Interviewer: The site is a stretch of strands where greasy side chains lie among lysines and polar groups, so a helical binder has to cover a nonpolar surface while accommodating charge. The target is an invasion associated locus B family protein from the Rhizobium/Agrobacterium group, possibly a single domain of it.

Target: MNLYSKFKSLCFAVLIAAAGVASAKAGEFEGTWRQMKSSAGECRKCSLTITRVGDGLKVIANNDWYAAAVPVPKRTAAELPSALGTGVWKNGGQKKSMKIALIRDQDELQVLLIVGGGASAQTIAATFRKRVQASGSGG

Starting binder, an 84-residue miniprotein: MEEEEEEEEEEELSELIRKFLQIMDEFFDGLEEILFNDDPDDEAFSKFLKNMKKKMERVEEKGGISIEDVVEELEKILKKLQEE

The predicted pose of the binder on its target:
């Protein structure tokens, strides 16, 4: 029982990673997703590609918007996997700040976009389904 | 001439949306500039995620905003907007 043993024990920080929780939820969203319907209008060619970056998500749409989101820890097992984030809406060449929510319900990905701010913010709800072979056609 | 694809159908929903946006603004304060000023590369997303983790801890630690309540509000908004 030497001071060496105590020094090594002190290096054992109790800072247990919360990264494990975020990583598990990030996998729920990965993939290529095809739009099924949207409150902003039909777009049968619209798709999302979601990939992991560290403990979070990179969301790239084929219609000129993108976002970064982090999974939200669930308080109960009954809650659906979800993530919150922010991004940029570039449709038409004009950049606007945007907020995004992702909610996974079985094979559906529910997406809420809130574009712009203040009284003129636009809210867009869309539903996607996961496709392994879905590819953005670039509309 | 109208038939807006979306219905800004109820003021009640607008009030819920405003509260939700306020919570998200506090949650993401300053993080949009990381993505807005840079093209969307992995470095920009990485910076966003690191700062996001810090802000999330502070918001919940202070007990003023429940992120899970925000998600519940989002689910309700999504369901209503998708009922068409």

Designer: Every structure here, and every gain, loss or tie, is a computed estimate rather than a measurement. The binder meets the site with its second, third and fourth helices. Each step makes its replacements in the working design, the best binder so far.

Interviewer: True or false: K53R with E75Q changes binding very little.

Designer: True, as predicted, so the working design stays. On helix 3, K53 only grazes the target's D55, whereas arginine forms a salt bridge with it. On helix 4, glutamine rests against the target's I103 just as glutamate does. The new charge pair brings no evident net benefit.

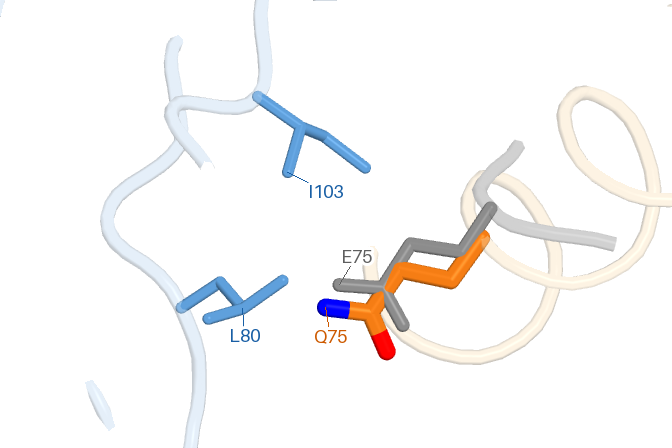
E75Q beside the target's L80 and I103, with the old side chain gray, the new one orange and target residues blue. Only one of the repeated predictions is pictured each time, with dashes for its possible hydrogen bonds; some don't hold up in repeat predictions, and the text doesn't count them.

Interviewer: Does binding survive F45K and M56G intact?

Designer: No, predicted binding weakens sharply, and no reliable pose emerges. Both sit on helix 3, where F45 lies against the target's K58 and A68, and M56 against its V70. Lysine brings positive charge toward a target lysine, while glycine removes a side chain and loosens a helix. Either could be responsible.

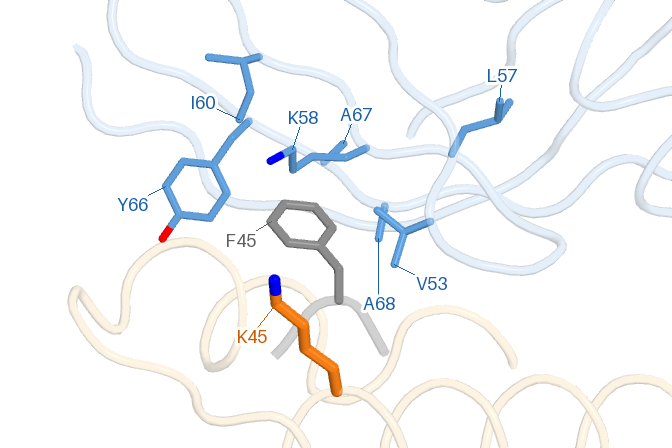
F45K, laid onto the earlier pose, among target residues including V53, K58 and A68.

Interviewer: Which direction does binding move with D38A and F45K?

Designer: Steeply downward in the prediction, again without a trustworthy pose. The binder's D38 is a loop residue with no stable hold on the target. F45K is common to both collapses, which suggests that the ring matters, although it never appears alone.

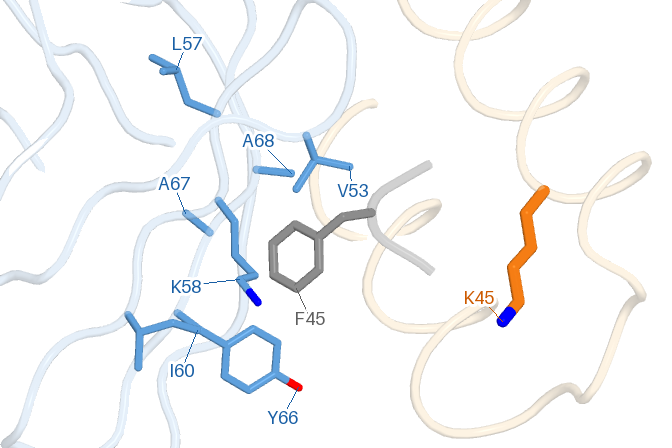
F45K, laid onto the earlier pose, near the target's K58, Y66 and A68.

Interviewer: Does the variant with E68Q and Q82K show enhanced affinity?

Designer: No, its predicted affinity is comparable, and it is set aside. Both are on helix 4. Q68 keeps glutamate's contact with the target's R75, adds V72 and hydrogen-bonds to the backbone of P73. K82, however, gives up glutamine's hydrogen bonds to the target's K37 and T127. A gain and a loss may be cancelling.

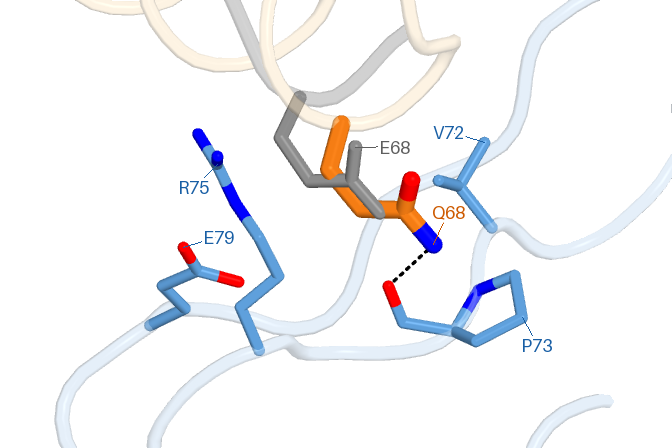
E68Q with the target's V72, P73, R75 and E79.

Interviewer: Do G30E and E32D compromise recognition of the target?

Designer: No, modelled recognition improves, and this becomes the working design. On helix 2, E32 merely brushes the target's T86, S97 and K99, while the shorter aspartate makes a salt bridge with its K95 and a hydrogen bond to its Y66. Position 30 has no steady contact either way, but replacing glycine may firm up the helix. The credit can't be divided.

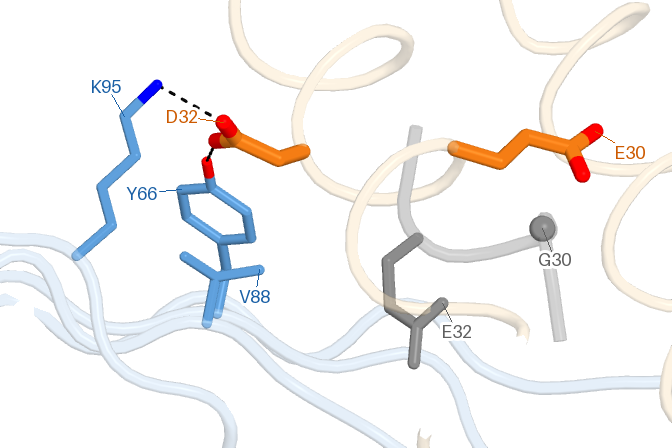
E32D and G30E, with the old binder laid onto the new pose, near the target's Y66, V88 and K95.

Interviewer: True or false: F20H with L74F leaves binding much as it is.

Designer: False; predicted binding deteriorates. F20 on helix 2 leans on the target's L84, which the more polar histidine hardly reaches. On helix 4, F74 retains leucine's contacts with the target's A101 and L112 and adds L84 and I114. The loss at 20 may outweigh that, or the new ring may crowd the interface.

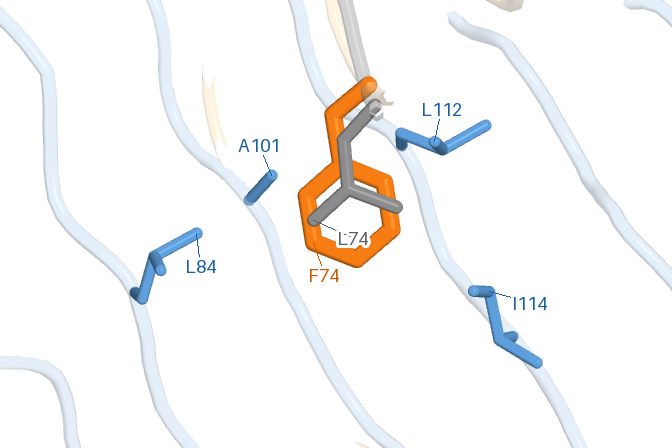
L74F against the target's L84, A101, L112 and I114.

Interviewer: Does binding come through L49A and V70P intact?

Designer: No, it is predicted to weaken, and the pose shifts. L49 on helix 3 covers the target's V53, G56 and A68; alanine only skims that area. Proline at the binder's position 70 still meets the target's L84, but it lacks the backbone hydrogen that helix 4 would use. Lost packing and a strained helix are both plausible causes.

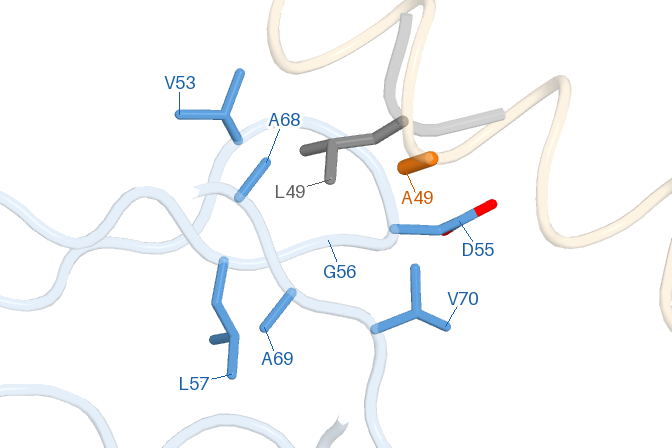
L49A near target residues including V53, G56, A68 and V70.

Interviewer: Which way does binding go with R18E and I77Y?

Designer: Downward, by the prediction. Position 18 on helix 2 has no lasting target contact before or after, and tyrosine on helix 4 touches the target's L112 as isoleucine does. The binder's F28 loses touch with the target's K95, but the contacts don't really explain the decline.

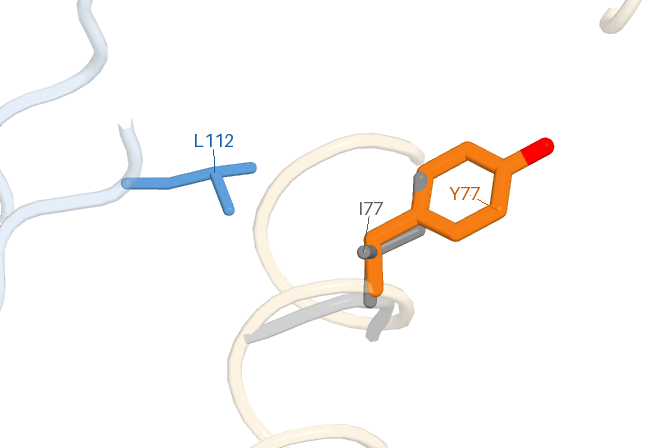
I77Y beside the target's L112.

Interviewer: Do S46E and E75A enhance affinity over the working design?

Designer: No, computed affinity is diminished. On helix 3, glutamate settles against the target's V53, which serine scarcely touches. On helix 4, alanine nearly loses the target's I103. Since glutamine at 75 keeps that contact and is tolerated, side-chain length may matter there, though an acid beside a valine could also cost something.

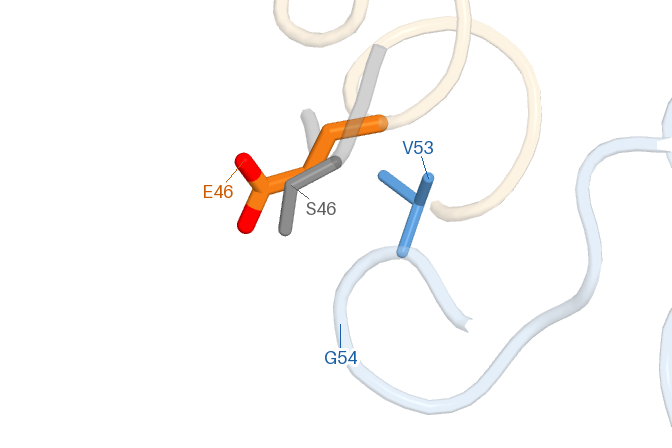
S46E next to the target's V53 and G54.

Interviewer: Is recognition compromised by I67M and E68Q?

Designer: No, it is predicted to improve, and both replacements join the working design. At the start of helix 4, I67 touches the target's V72, while the longer, flexible methionine reaches L84 too. Q68 loses a backbone hydrogen bond to the target's R75 but now lies along V72, R75 and E79, where being neutral may help beside an acid. E68Q was part of a tie earlier, with another partner and background, so neither replacement earns sole credit.

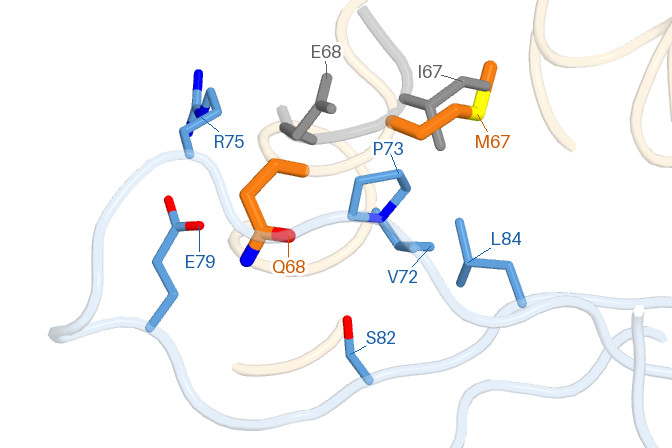
E68Q and I67M with target residues including V72, R75, E79 and L84.

Interviewer: True or false: F28Y with E84Q makes very little difference to binding.

Designer: False; predicted binding improves, and the working design takes both. On helix 2, tyrosine keeps phenylalanine's contacts with the target's V88, K96 and S97 and drops the one with K95. The binder's last residue, 84, stays free of steady contacts. A hydroxyl may suit those polar surroundings, but no new bond appears to account for the gain.

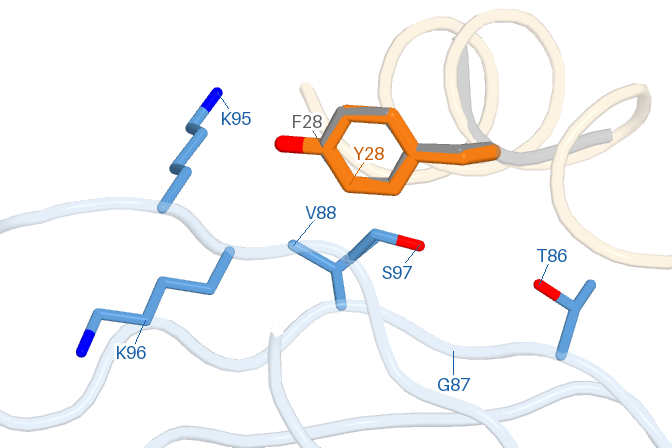
F28Y among target residues including V88, K95, K96 and S97.

Interviewer: Does binding hold up under F20E and M56L?

Designer: No, it falls a long way in the prediction. In the working design, F20 on helix 2 and M56 on helix 3 both press on the target's L84, and neither new side chain keeps a steady contact. Glutamate is a poor partner for leucine, and branched L56 may lack methionine's reach. Losing both contacts is a likely cause.

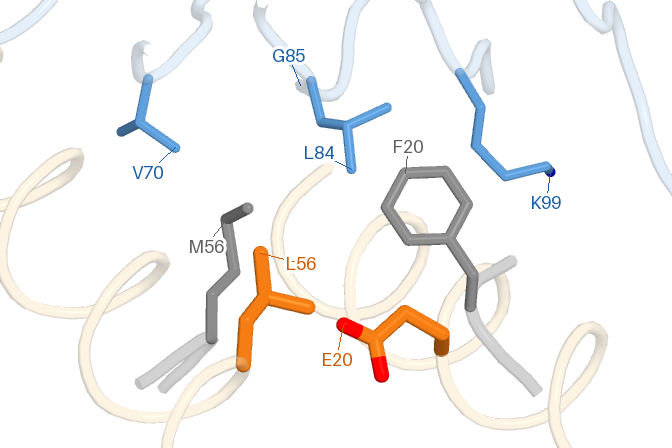
F20E and M56L near the target's V70, L84, G85 and K99.

Interviewer: Where does binding move with F48L and L81G?

Designer: Downward, as modelled. F48 on helix 3 covers the target's A68 and T86, which the smaller leucine barely meets. L81, near the end of helix 4, rests on the target's T123 and A125, and glycine loses both. Each replacement removes nonpolar bulk, so either may contribute.

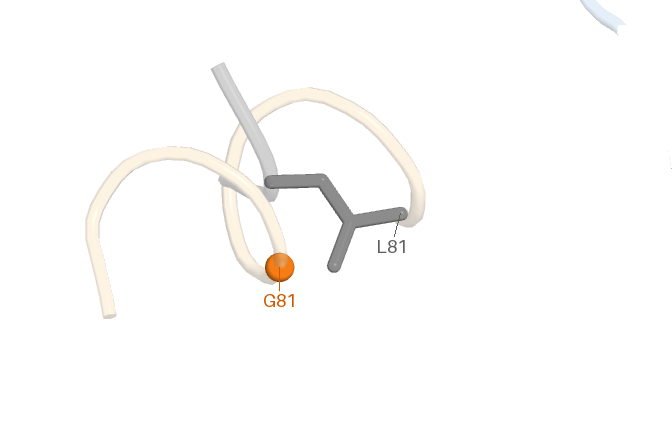
L81G, with the old binder laid onto the new pose and no target residue close enough to be drawn.

Interviewer: Does the variant carrying E11P and V70P have enhanced affinity?

Designer: No, expected affinity is greatly diminished. Position 11 on helix 1 makes no steady contact either way, while P70 on helix 4 keeps only a trace of valine's contact with the target's L84. Both prolines fall within helices, so damage to the fold is a reasonable inference. V70P has now featured in two losses.

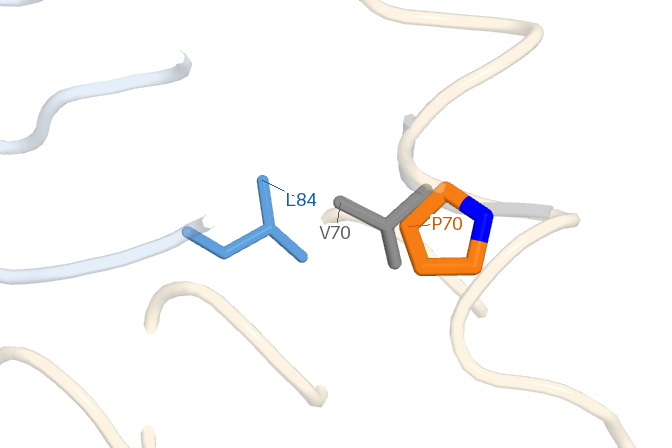
V70P beside the target's L84.

Interviewer: Do E11W and L21S compromise recognition?

Designer: No, predicted recognition is essentially unaffected, and the working design stands. Tryptophan at 11 finds no stable contact. On helix 2, L21 touches the target's K99 and I114, and serine keeps only K99. That contact with I114 therefore looks dispensable here.

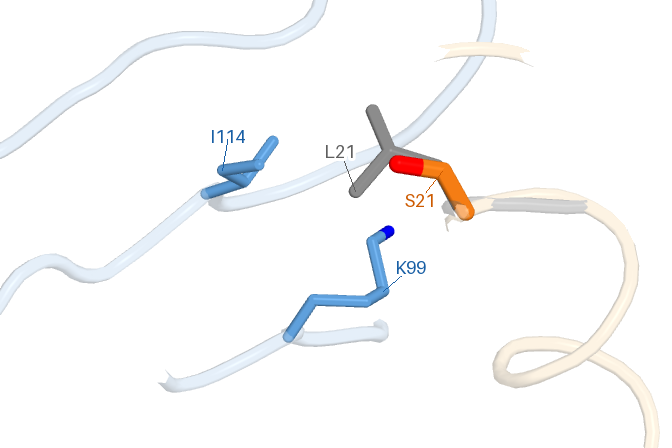
L21S, with the old binder laid onto the new pose, near the target's K99 and I114.

Interviewer: True or false: K53Q with S66L hardly changes binding.

Designer: True in the prediction, so neither is kept. The binder's K53 by now has a salt bridge to the target's D55 and touches its V70; glutamine retains only the latter. In the loop before helix 4, serine and leucine alike just graze the target's R75. As with arginine at 53, the bridge seems to count for little, perhaps because water competes for it.

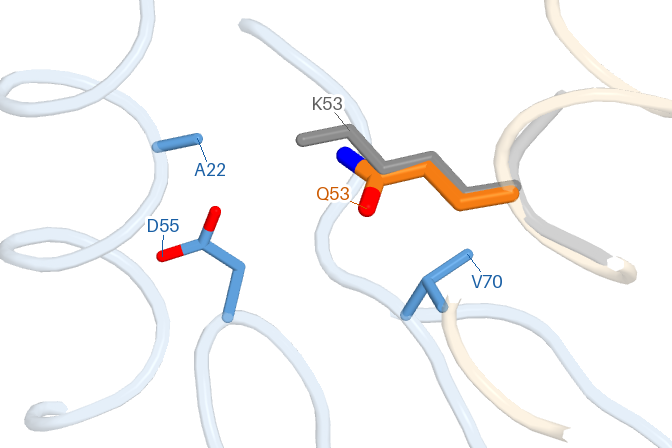
K53Q with the target's A22, D55 and V70.

Interviewer: Does binding survive L74I and L78W intact?

Designer: Yes, it is predicted to stay level, which leaves the working design in place. Both are on helix 4. Isoleucine preserves the contacts with the target's A101 and L112. Tryptophan keeps the target's Q110 and trades V111 and L112 for A125 and a hydrogen bond to the backbone of A126. It looks like an even exchange.

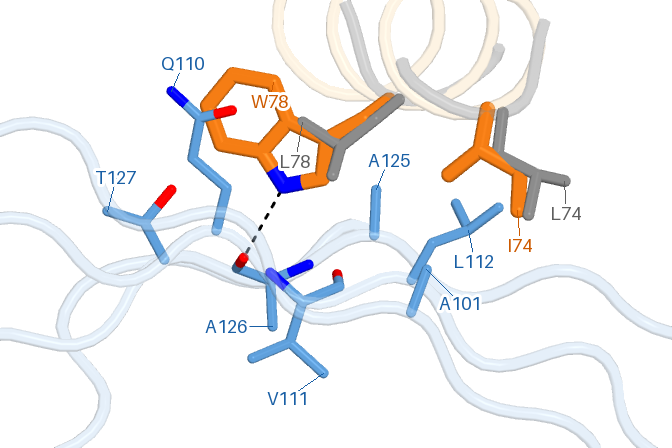
L78W and L74I with target residues including A101, Q110, L112, A125 and A126.

Interviewer: Which direction does binding take with L49K and E75Q?

Designer: Downward, according to the prediction. On helix 3, lysine gains a salt bridge with the target's D55 but abandons leucine's contacts with V53 and A68. The binder's Q75 still touches the target's I103 and was tolerated earlier, so suspicion falls on 49. Together with the alanine variant, this suggests that the position needs a sizeable nonpolar group.

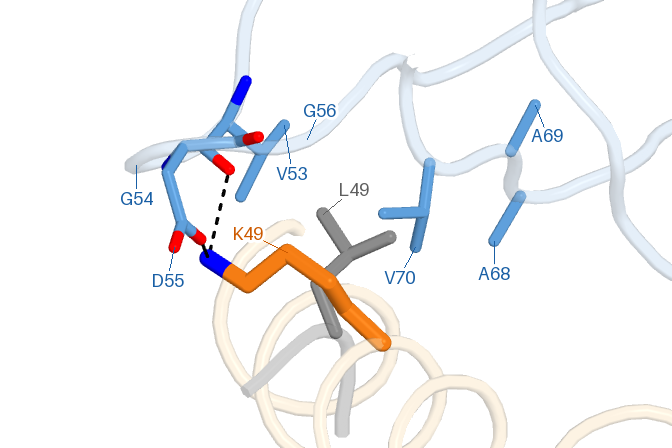
L49K among target residues including V53, D55, G56 and A68.

Interviewer: Which design comes out best overall?

Designer: The one carrying G30E, E32D, I67M, E68Q, F28Y and E84Q. It is predicted to bind far better than the start, with a confidently modelled interface.

Final binder: MEEEEEEEEEEELSELIRKFLQIMDEFYDELDEILFNDDPDDEAFSKFLKNMKKKMERVEEKGGISMQDVVEELEKILKKLQEQ

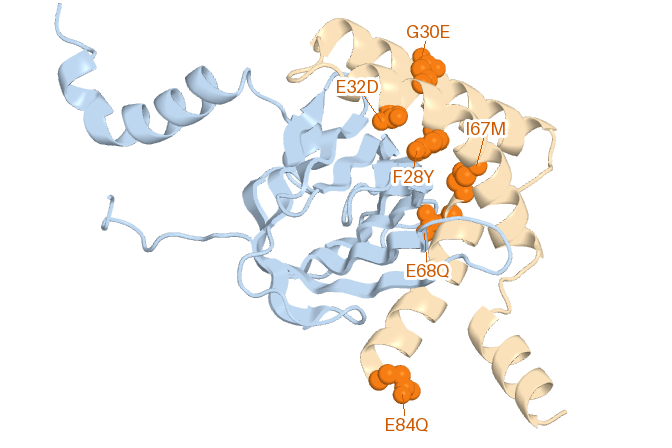
The final complex, with the target pale blue, the binder pale orange and side chains that differ from the start as orange spheres.

Interviewer: So what does this target want from a binder?

Designer: The predictions favor broad nonpolar coverage from intact helices, though paired replacements make each assignment an inference. On helix 3, they favor aromatic F45 and F48 and aliphatic L49 over the patch around the target's V53, A68 and T86. The target's L84 is best surrounded by nonpolar groups, here the binder's F20, M56, M67 and V70. Further along helix 4, leucine or isoleucine serves at 74, leucine or tryptophan at 78, and I77 and L81 are worth keeping.

Among the polar positions, the favored design has Y28 by the target's V88 and S97, D32 paired with its K95, and neutral Q68 near its R75 and E79. Binder positions 21, 53 and 66 appear forgiving, and 75 accepts glutamate or glutamine. The predictions argue against prolines within helices, charges at 20, 45 or 49, trimming large packing side chains on helices 3 and 4, and trading nonpolar contact for a salt bridge to the target's D55.